An arginine, able to both donate hydrogen bonds and pair with an acid, stood out in the mostly helical binding site of the target, a pentatricopeptide repeat-containing protein from Selaginella moellendorffii. The starting design was a 67-residue helical minibinder. All structures and binding effects below came from model predictions, and experiments might tell a different story.

Target: MLLDGVIPDSVAFLSVLNGFSHGGQLEMGCQCLGAMRAEYGVDPAPEHWSCVADMLGRAGLLSQAEEIIEAMPGSPDSVVWRALLSACSVHRDVARGARTAEMDSRASDGGAHILMSNIYMDNV

Starting design: SEEILKTYVYAILYILMVPNSEEMKRLFREINALYTKAKQGDKEAFEKLKEILAKAKALVDEYKANN

Computed backbone of the complex, before any changes:
């Protein structure tokens, strides 16, 4: 949360969100994302949504992370899909991992195929 | 508790998936107020927070159906 009379811009909010992400502070990250739109009139950009989706994935809130990525503005890139796929692997969510890998494949040239194989092998 | 946090997170994220409006700004403030009370053990506040979550989800479903 910025305390001065300076109106924060998109980059300032991203810096704040990244700080919450590295601190594992999901509550504060979500509050920040909501406040930037509701209190400051700054619409979250794809990078803000990606940051929160990554926090959700690490916290095991995979359904929410997937919904965010699907609803975010623009086409999600392979970086955000791979982050969710990694979280699916950690939390042993095979069905979501398969869907995520398909979406990552559409965003990239095939890195997700290798990670999908690792997920299936882990479940043997 | 973890359930209260998940409800808060869902509520915030769902209202952000619908275009902004004065109603959405009001819901954001109400979600934060109810979450504060729910963390302090106010069970009625938590029930109201769950009701807002259900409303927000319905708004998202309606928005997606129209787009």
């Amino acid at each position: 949360m910025l305390l001065d009379g300076v109106i924060p811009d998109s980059v300032a909010f991203l810096s704040v969100l990244n700080g919450f992400s590295h601190g594992g502070q999901l509550e504060m990250g979500c509050q920040c994302l909501g406040a930037m739109r509701a209190e400051y009139g700054v619409d979250p950009a794809p990078e803000h949504w990606s940051c929160v989706a990554d926090m959700l994935g690490r916290a095991g809130l995979l359904s929410q992370a997937e919904e965010i990525i699907e609803a975010m503005p623009g086409s999600p890139d392979s970086v955000v899909w791979r982050a969710l796929l990694s979280a699916c692997s950690v939390h042993r969510d095979v069905a979501r991992g398969a869907r995520t890998a398909e979406m990552d494949s559409r965003a990239s040239d095939g890195g997700a195929h290798i990670l999908m194989s690792n997920i299936y092998m882990d479940n043997v | 508790s973890e359930e209260i946090l998940k409800t808060y997170v869902y509520a915030i994220l769902y209202i952000l998936m619908v275009p902004n409006s004065e109603e959405m700004k009001r819901l954001f403030r109400e979600i934060n107020a109810l979450y504060t009370k729910a963390k302090q053990g106010d069970k009625e506040a938590f029930e109201k927070l769950k009701e807002i979550l259900a409303k927000a989800k319905a708004l998202v479903d309606e928005y997606k159906a129209n787009n």

The binder's first helix lay along the target's Leu26, Cys30, Leu33, Trp49 and Ile68, and the backbone at its end hydrogen-bonded to the arginine, Arg37. Its second helix covered the target's Gly34 and Ala38. Each variant carried mutations in the binder and was compared with the parent, the best design up to that point.

## Variant 1

With P19N and F28V, predicted affinity fell. The binder's loop gained a hydrogen bond from Asn19 to target Arg37, but Ile15 lost its backbone bond to that arginine. In the second helix, the shorter Val28 kept target Gly34 and Ala38 while giving up Ala35 and Glu39. Neither mutation could be singled out, though replacing the rigid proline may have loosened the loop.

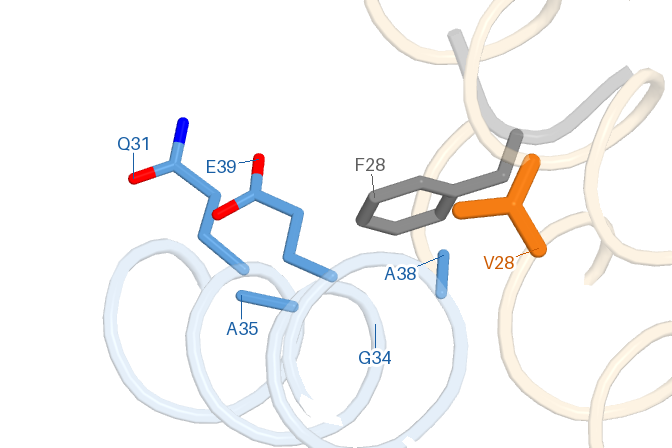
F28V beside target Gly34, Ala35, Ala38 and Glu39, with the old side chain gray, the new one orange and the target's residues blue. Only one of the repeated predictions is pictured each time, with dashes for its possible hydrogen bonds; a bond that most other predictions lack is treated as absent in the text.

## Variant 2

Y10T and F28E were predicted to be tolerated, and the parent stayed. In the binder, Thr10 only grazed target Gln64, where the tyrosine had rested, and Glu28 kept just Gly34 of the phenylalanine's patch. Neither ring seemed essential, although new contacts from binder Leu13 and Tyr14 may have compensated.

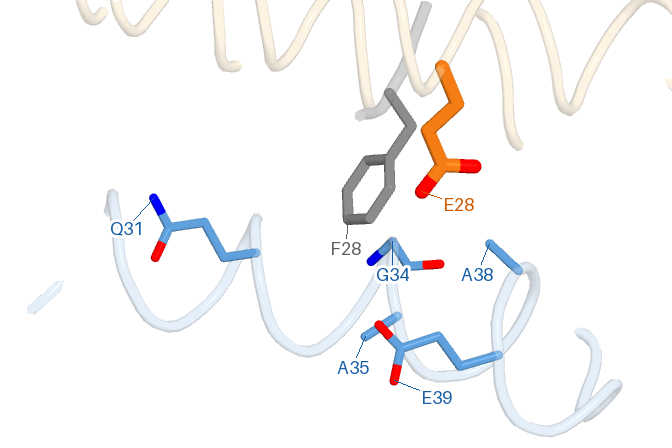
F28E with target Gly34, Ala35, Ala38 and Glu39.

## Variant 3

The variant carrying L5Y and L16R underperformed severely in silico. It could not be placed reliably on the target, so its contacts were unknown. In the parent, Leu5 had touched target Glu27, and Leu16 had nestled among Leu33, Gly34, Arg37 and Trp49. A positive charge probably suited that largely nonpolar hollow poorly, especially beside another arginine.

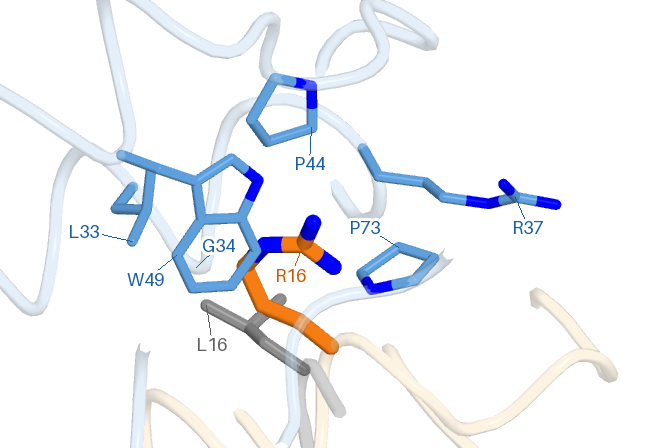
L16R among target Leu33, Gly34, Arg37 and Trp49.

## Variant 4

Pairing L16R with P19S was predicted to be damaging. Binder Arg16 kept the backbone bond to target Arg37 and still reached Trp49, but it lost Leu33 and Gly34, while Ser19 made no lasting contact. The bond from binder Ile15 to Arg37 also disappeared, suggesting that the end of the helix sat less well.

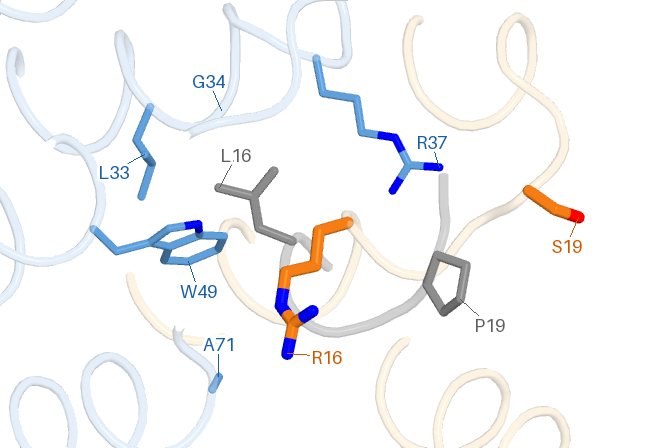
L16R and P19S, shown with target Leu33, Arg37 and Trp49.

## Variant 5

Predicted affinity dropped with L16I and K39R. Binder position 39 hardly reached target Glu27 with either side chain. Ile16 kept most of the leucine's partners but lost target Gly34, and binder Ile15 again let go of Arg37. Isoleucine branches closer to the backbone than leucine, so the hollow appeared to select for shape as well as hydrophobicity.

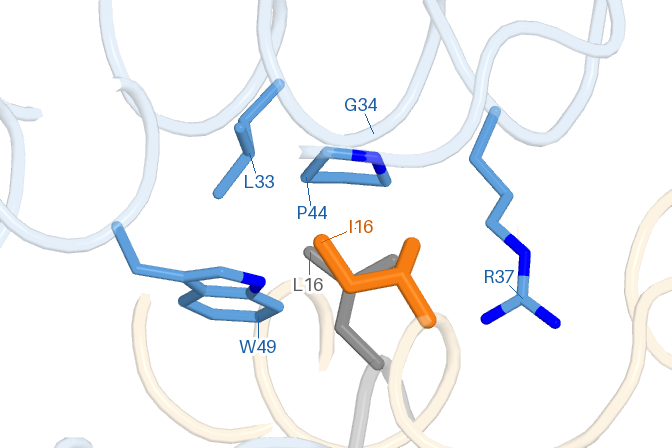
L16I next to target Leu33, Gly34, Arg37 and Trp49.

## Variant 6

Y8F with L16K was predicted to be highly damaging. No dependable binding arrangement emerged. The binder's Tyr8 had only skimmed target Glu27 and Gln31, so the likelier cause was the lysine, which replaced a well-enclosed leucine with a charge that is costly to remove from water.

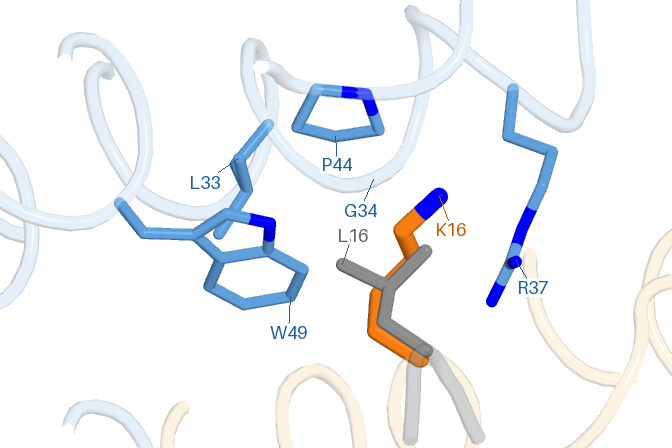
L16K with target Leu33, Gly34, Arg37 and Trp49.

## Variant 7

The M24E and Q40N variant underperformed the parent in silico. Binder position 40 stayed clear of the target. Glu24 formed a salt bridge with target Arg37, which the methionine had only brushed, but binder Asn20 lost its contact with that arginine. An exposed ion pair competes with water, and this one may not have repaid the disturbance.

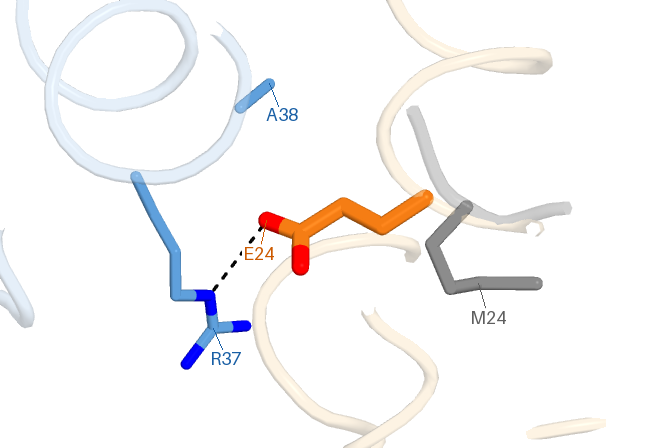
M24E near target Arg37 and Ala38.

## Variant 8

M17L and K25R raised predicted affinity, and this variant became the parent. At the end of the binder's first helix, Met17 had touched target Ile68 and Ala71, whereas Leu17 met Trp49, Ala71, Met72 and Pro73. Binder Arg25 lay against target Ala38 as the lysine had, and Tyr10 gained a hydrogen bond to target Glu67. A better fit of the branched leucine in this nonpolar corner was plausible, though it was not tested alone.

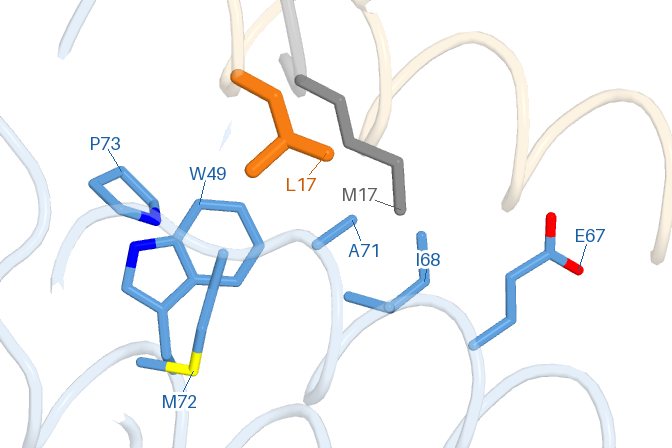
M17L amid target Trp49, Ile68, Ala71, Met72 and Pro73.

## Variant 9

Y8F and Y10N left predicted affinity about level, so neither was kept. Binder Asn10 lost the tyrosine's hydrogen bond to target Glu67 and scarcely reached Gln64. Meanwhile, binder Phe8 settled against target Gln31, which also gained a hydrogen bond from binder Asn32. These exchanges along the polar margins may have cancelled out.

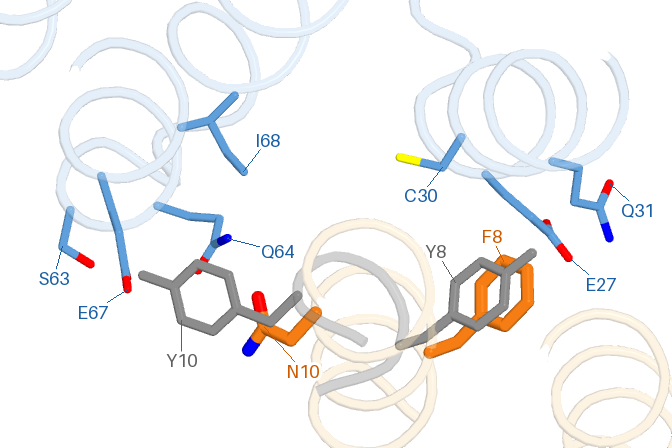
Y10N and Y8F, with target Glu27, Gln31, Gln64 and Glu67.

## Variant 10

For L5Y combined with L13S, predicted affinity declined. Binder Tyr5 spread from target Glu27 onto Leu26 and Ala59. In the middle of the helix, however, Leu13 had covered target Trp49, Val52 and Ile68, and Ser13 reached only Leu56 and Ile68. The small polar serine probably left this hydrophobic patch underfilled, and binder Ile15 lost its bond to target Arg37.

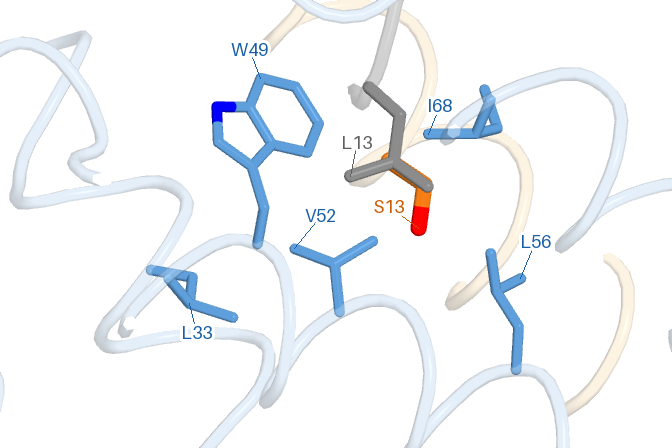
L13S facing target Trp49, Val52, Leu56 and Ile68.

## Variant 11

Y8E together with N20Y was predicted to be damaging. Binder Glu8 gained a hydrogen bond to target Gln31. In the loop, Tyr20 still leaned on target Arg37 but lacked the bond that the parent's Asn20 made to its backbone, and binder Ile15 lost its own bond to Arg37. The bulky ring may have crowded this polar network.

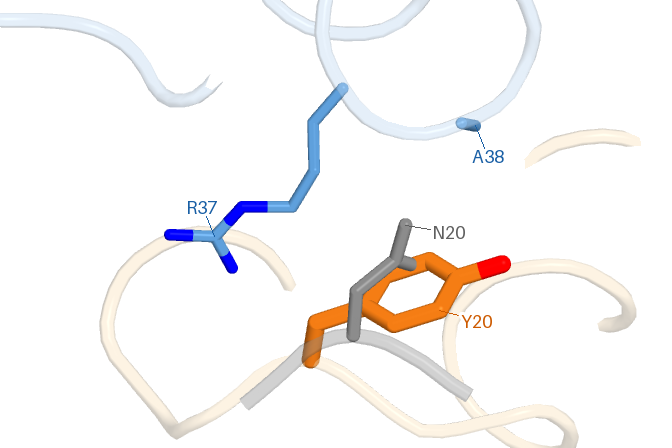
N20Y beside target Arg37 and Ala38.

## Variant 12

The variant with L5M and N20D outperformed the parent in silico and replaced it. The binder's flexible Met5 added target Leu26 to the Glu27 contact that leucine had made. Asp20 traded the asparagine's hydrogen bond for a salt bridge with target Arg37. Unlike Glu24, it offered a charge from a position already engaging the arginine, which may have helped, although the two mutations were not separated.

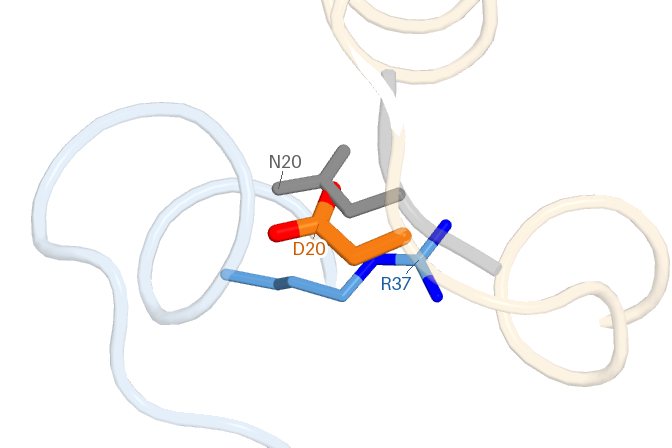
N20D and target Arg37.

## Variant 13

V9P and F28W were predicted to be tolerated, and the parent was retained. Binder Pro9 touched target Leu26 and Cys30 just as valine had. Trp28 kept the phenylalanine's contacts, reached target Gln31 and hydrogen-bonded to Glu39. Proline tends to strain a helix and might have offset a gain, or position 28 may simply have been permissive, as the result with glutamate had suggested.

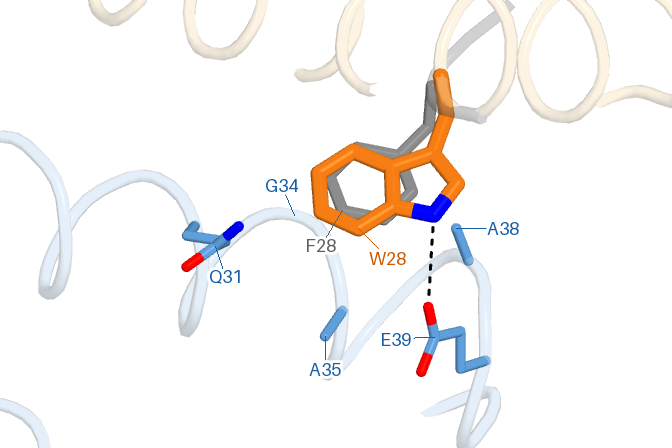
F28W over target Gln31, Gly34, Ala35, Ala38 and Glu39.

## Variant 14

V9A and L17N lowered predicted affinity. Binder Ala9 still met target Leu26 and Cys30, though with less side chain to bury. Asn17 kept target Ala71 but lost the leucine's contact with Trp49. An amide is close to leucine in size but needs hydrogen-bond partners, which this nonpolar corner probably could not supply.

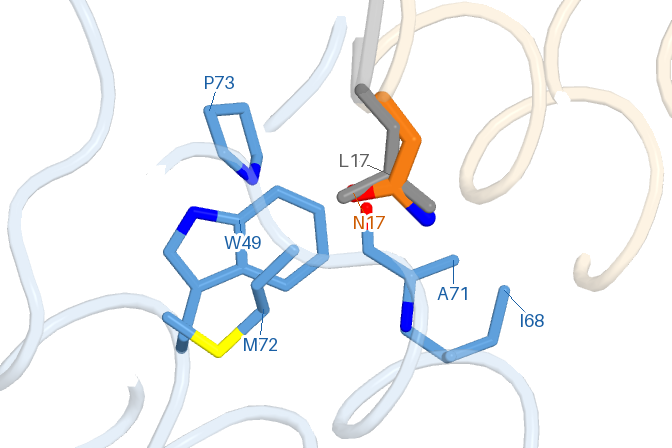
L17N near target Trp49, Ala71 and Pro73.

## Variant 15

E2R and Y10M were predicted to be advantageous, and both were carried forward. Near the binder's N-terminus, Glu2 had made no stable contact, while the longer Arg2 donated a hydrogen bond to the backbone of target Ala59. Met10 lay along target Gln64 and Glu67, where the parent's tyrosine met only Gln64. Binder Lys64 also gained a bond to the backbone of target Ala71. Either mutation could have contributed, and reversing a charge may have suited this acidic target.

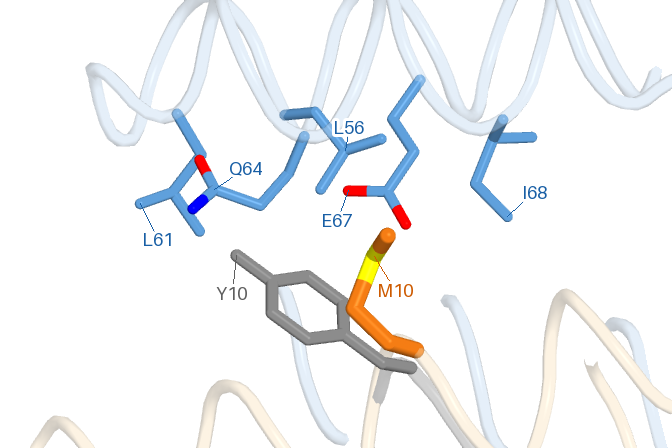
Y10M alongside target Leu61, Gln64, Glu67 and Ile68.

## Variant 16

With N32D and Y63F, the design underperformed in silico, and the parent stood. Binder position 32 remained only marginally in touch with target Gln31, and Phe63 in the third helix rested on target Pro73 as the tyrosine had. These contacts did not explain the decline. Farther off, binder Ile15 lost its bond to target Arg37, and Leu16 lost target Gly34.

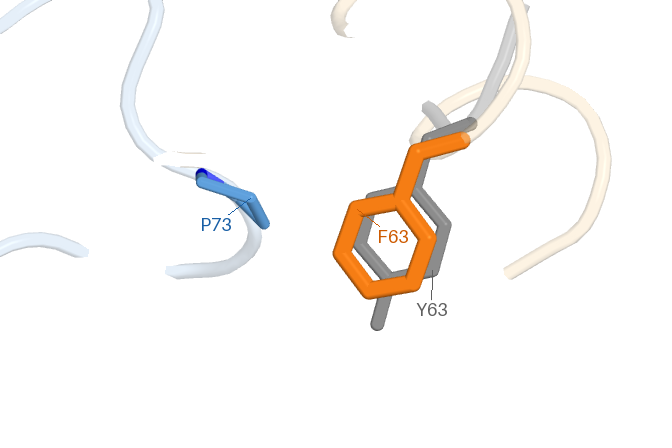
Y63F next to target Pro73.

## The best design and the target's preferences

Variant 15 was the best overall and far outperformed the starting design in silico, with a confidently modelled interface. It carried E2R, L5M, Y10M, M17L, N20D and K25R.

Final design: SREIMKTYVMAILYILLVPDSEEMRRLFREINALYTKAKQGDKEAFEKLKEILAKAKALVDEYKANN

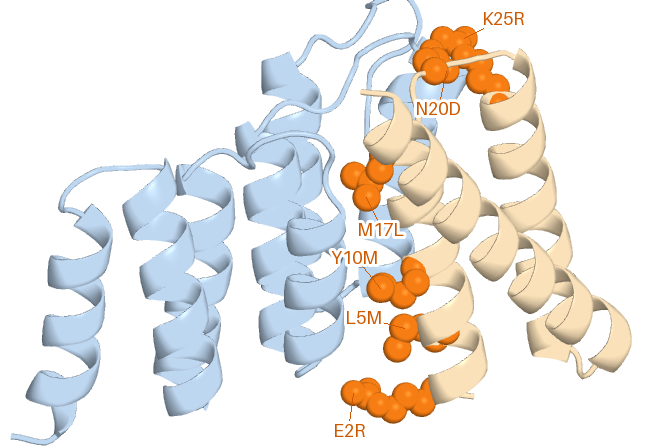
The final complex, with the target pale blue, the binder pale orange and the side chains that differ from the start as orange spheres.

The predictions favored a hydrophobic face on the binder's first helix, with leucines at positions 13, 16 and 17 surrounding target Trp49 and covering Leu33, Val52, Ile68 and Ala71. Position 16 appeared especially exacting, since variants with arginine, lysine or even isoleucine there all fared worse. Binder Val9 and Met5 extended this face toward target Leu26.

At target Arg37, the predictions favored backbone hydrogen bonds from binder Ile15 and Val18, with a short acidic side chain at position 20. Every variant seen to lose the Ile15 bond underperformed in silico. Toward the edges, the preferred design had an arginine at binder position 2 reaching the target's backbone and a methionine at position 10, while positions 10 and 28 both accepted quite varied side chains.

The changes to avoid, according to the predictions, were polar or charged residues at binder positions 13, 16 and 17, and probably a bulky ring at position 20 or the removal of Pro19. An extra hydrogen bond or salt bridge gave no net predicted benefit when the existing contacts with target Arg37 were disturbed.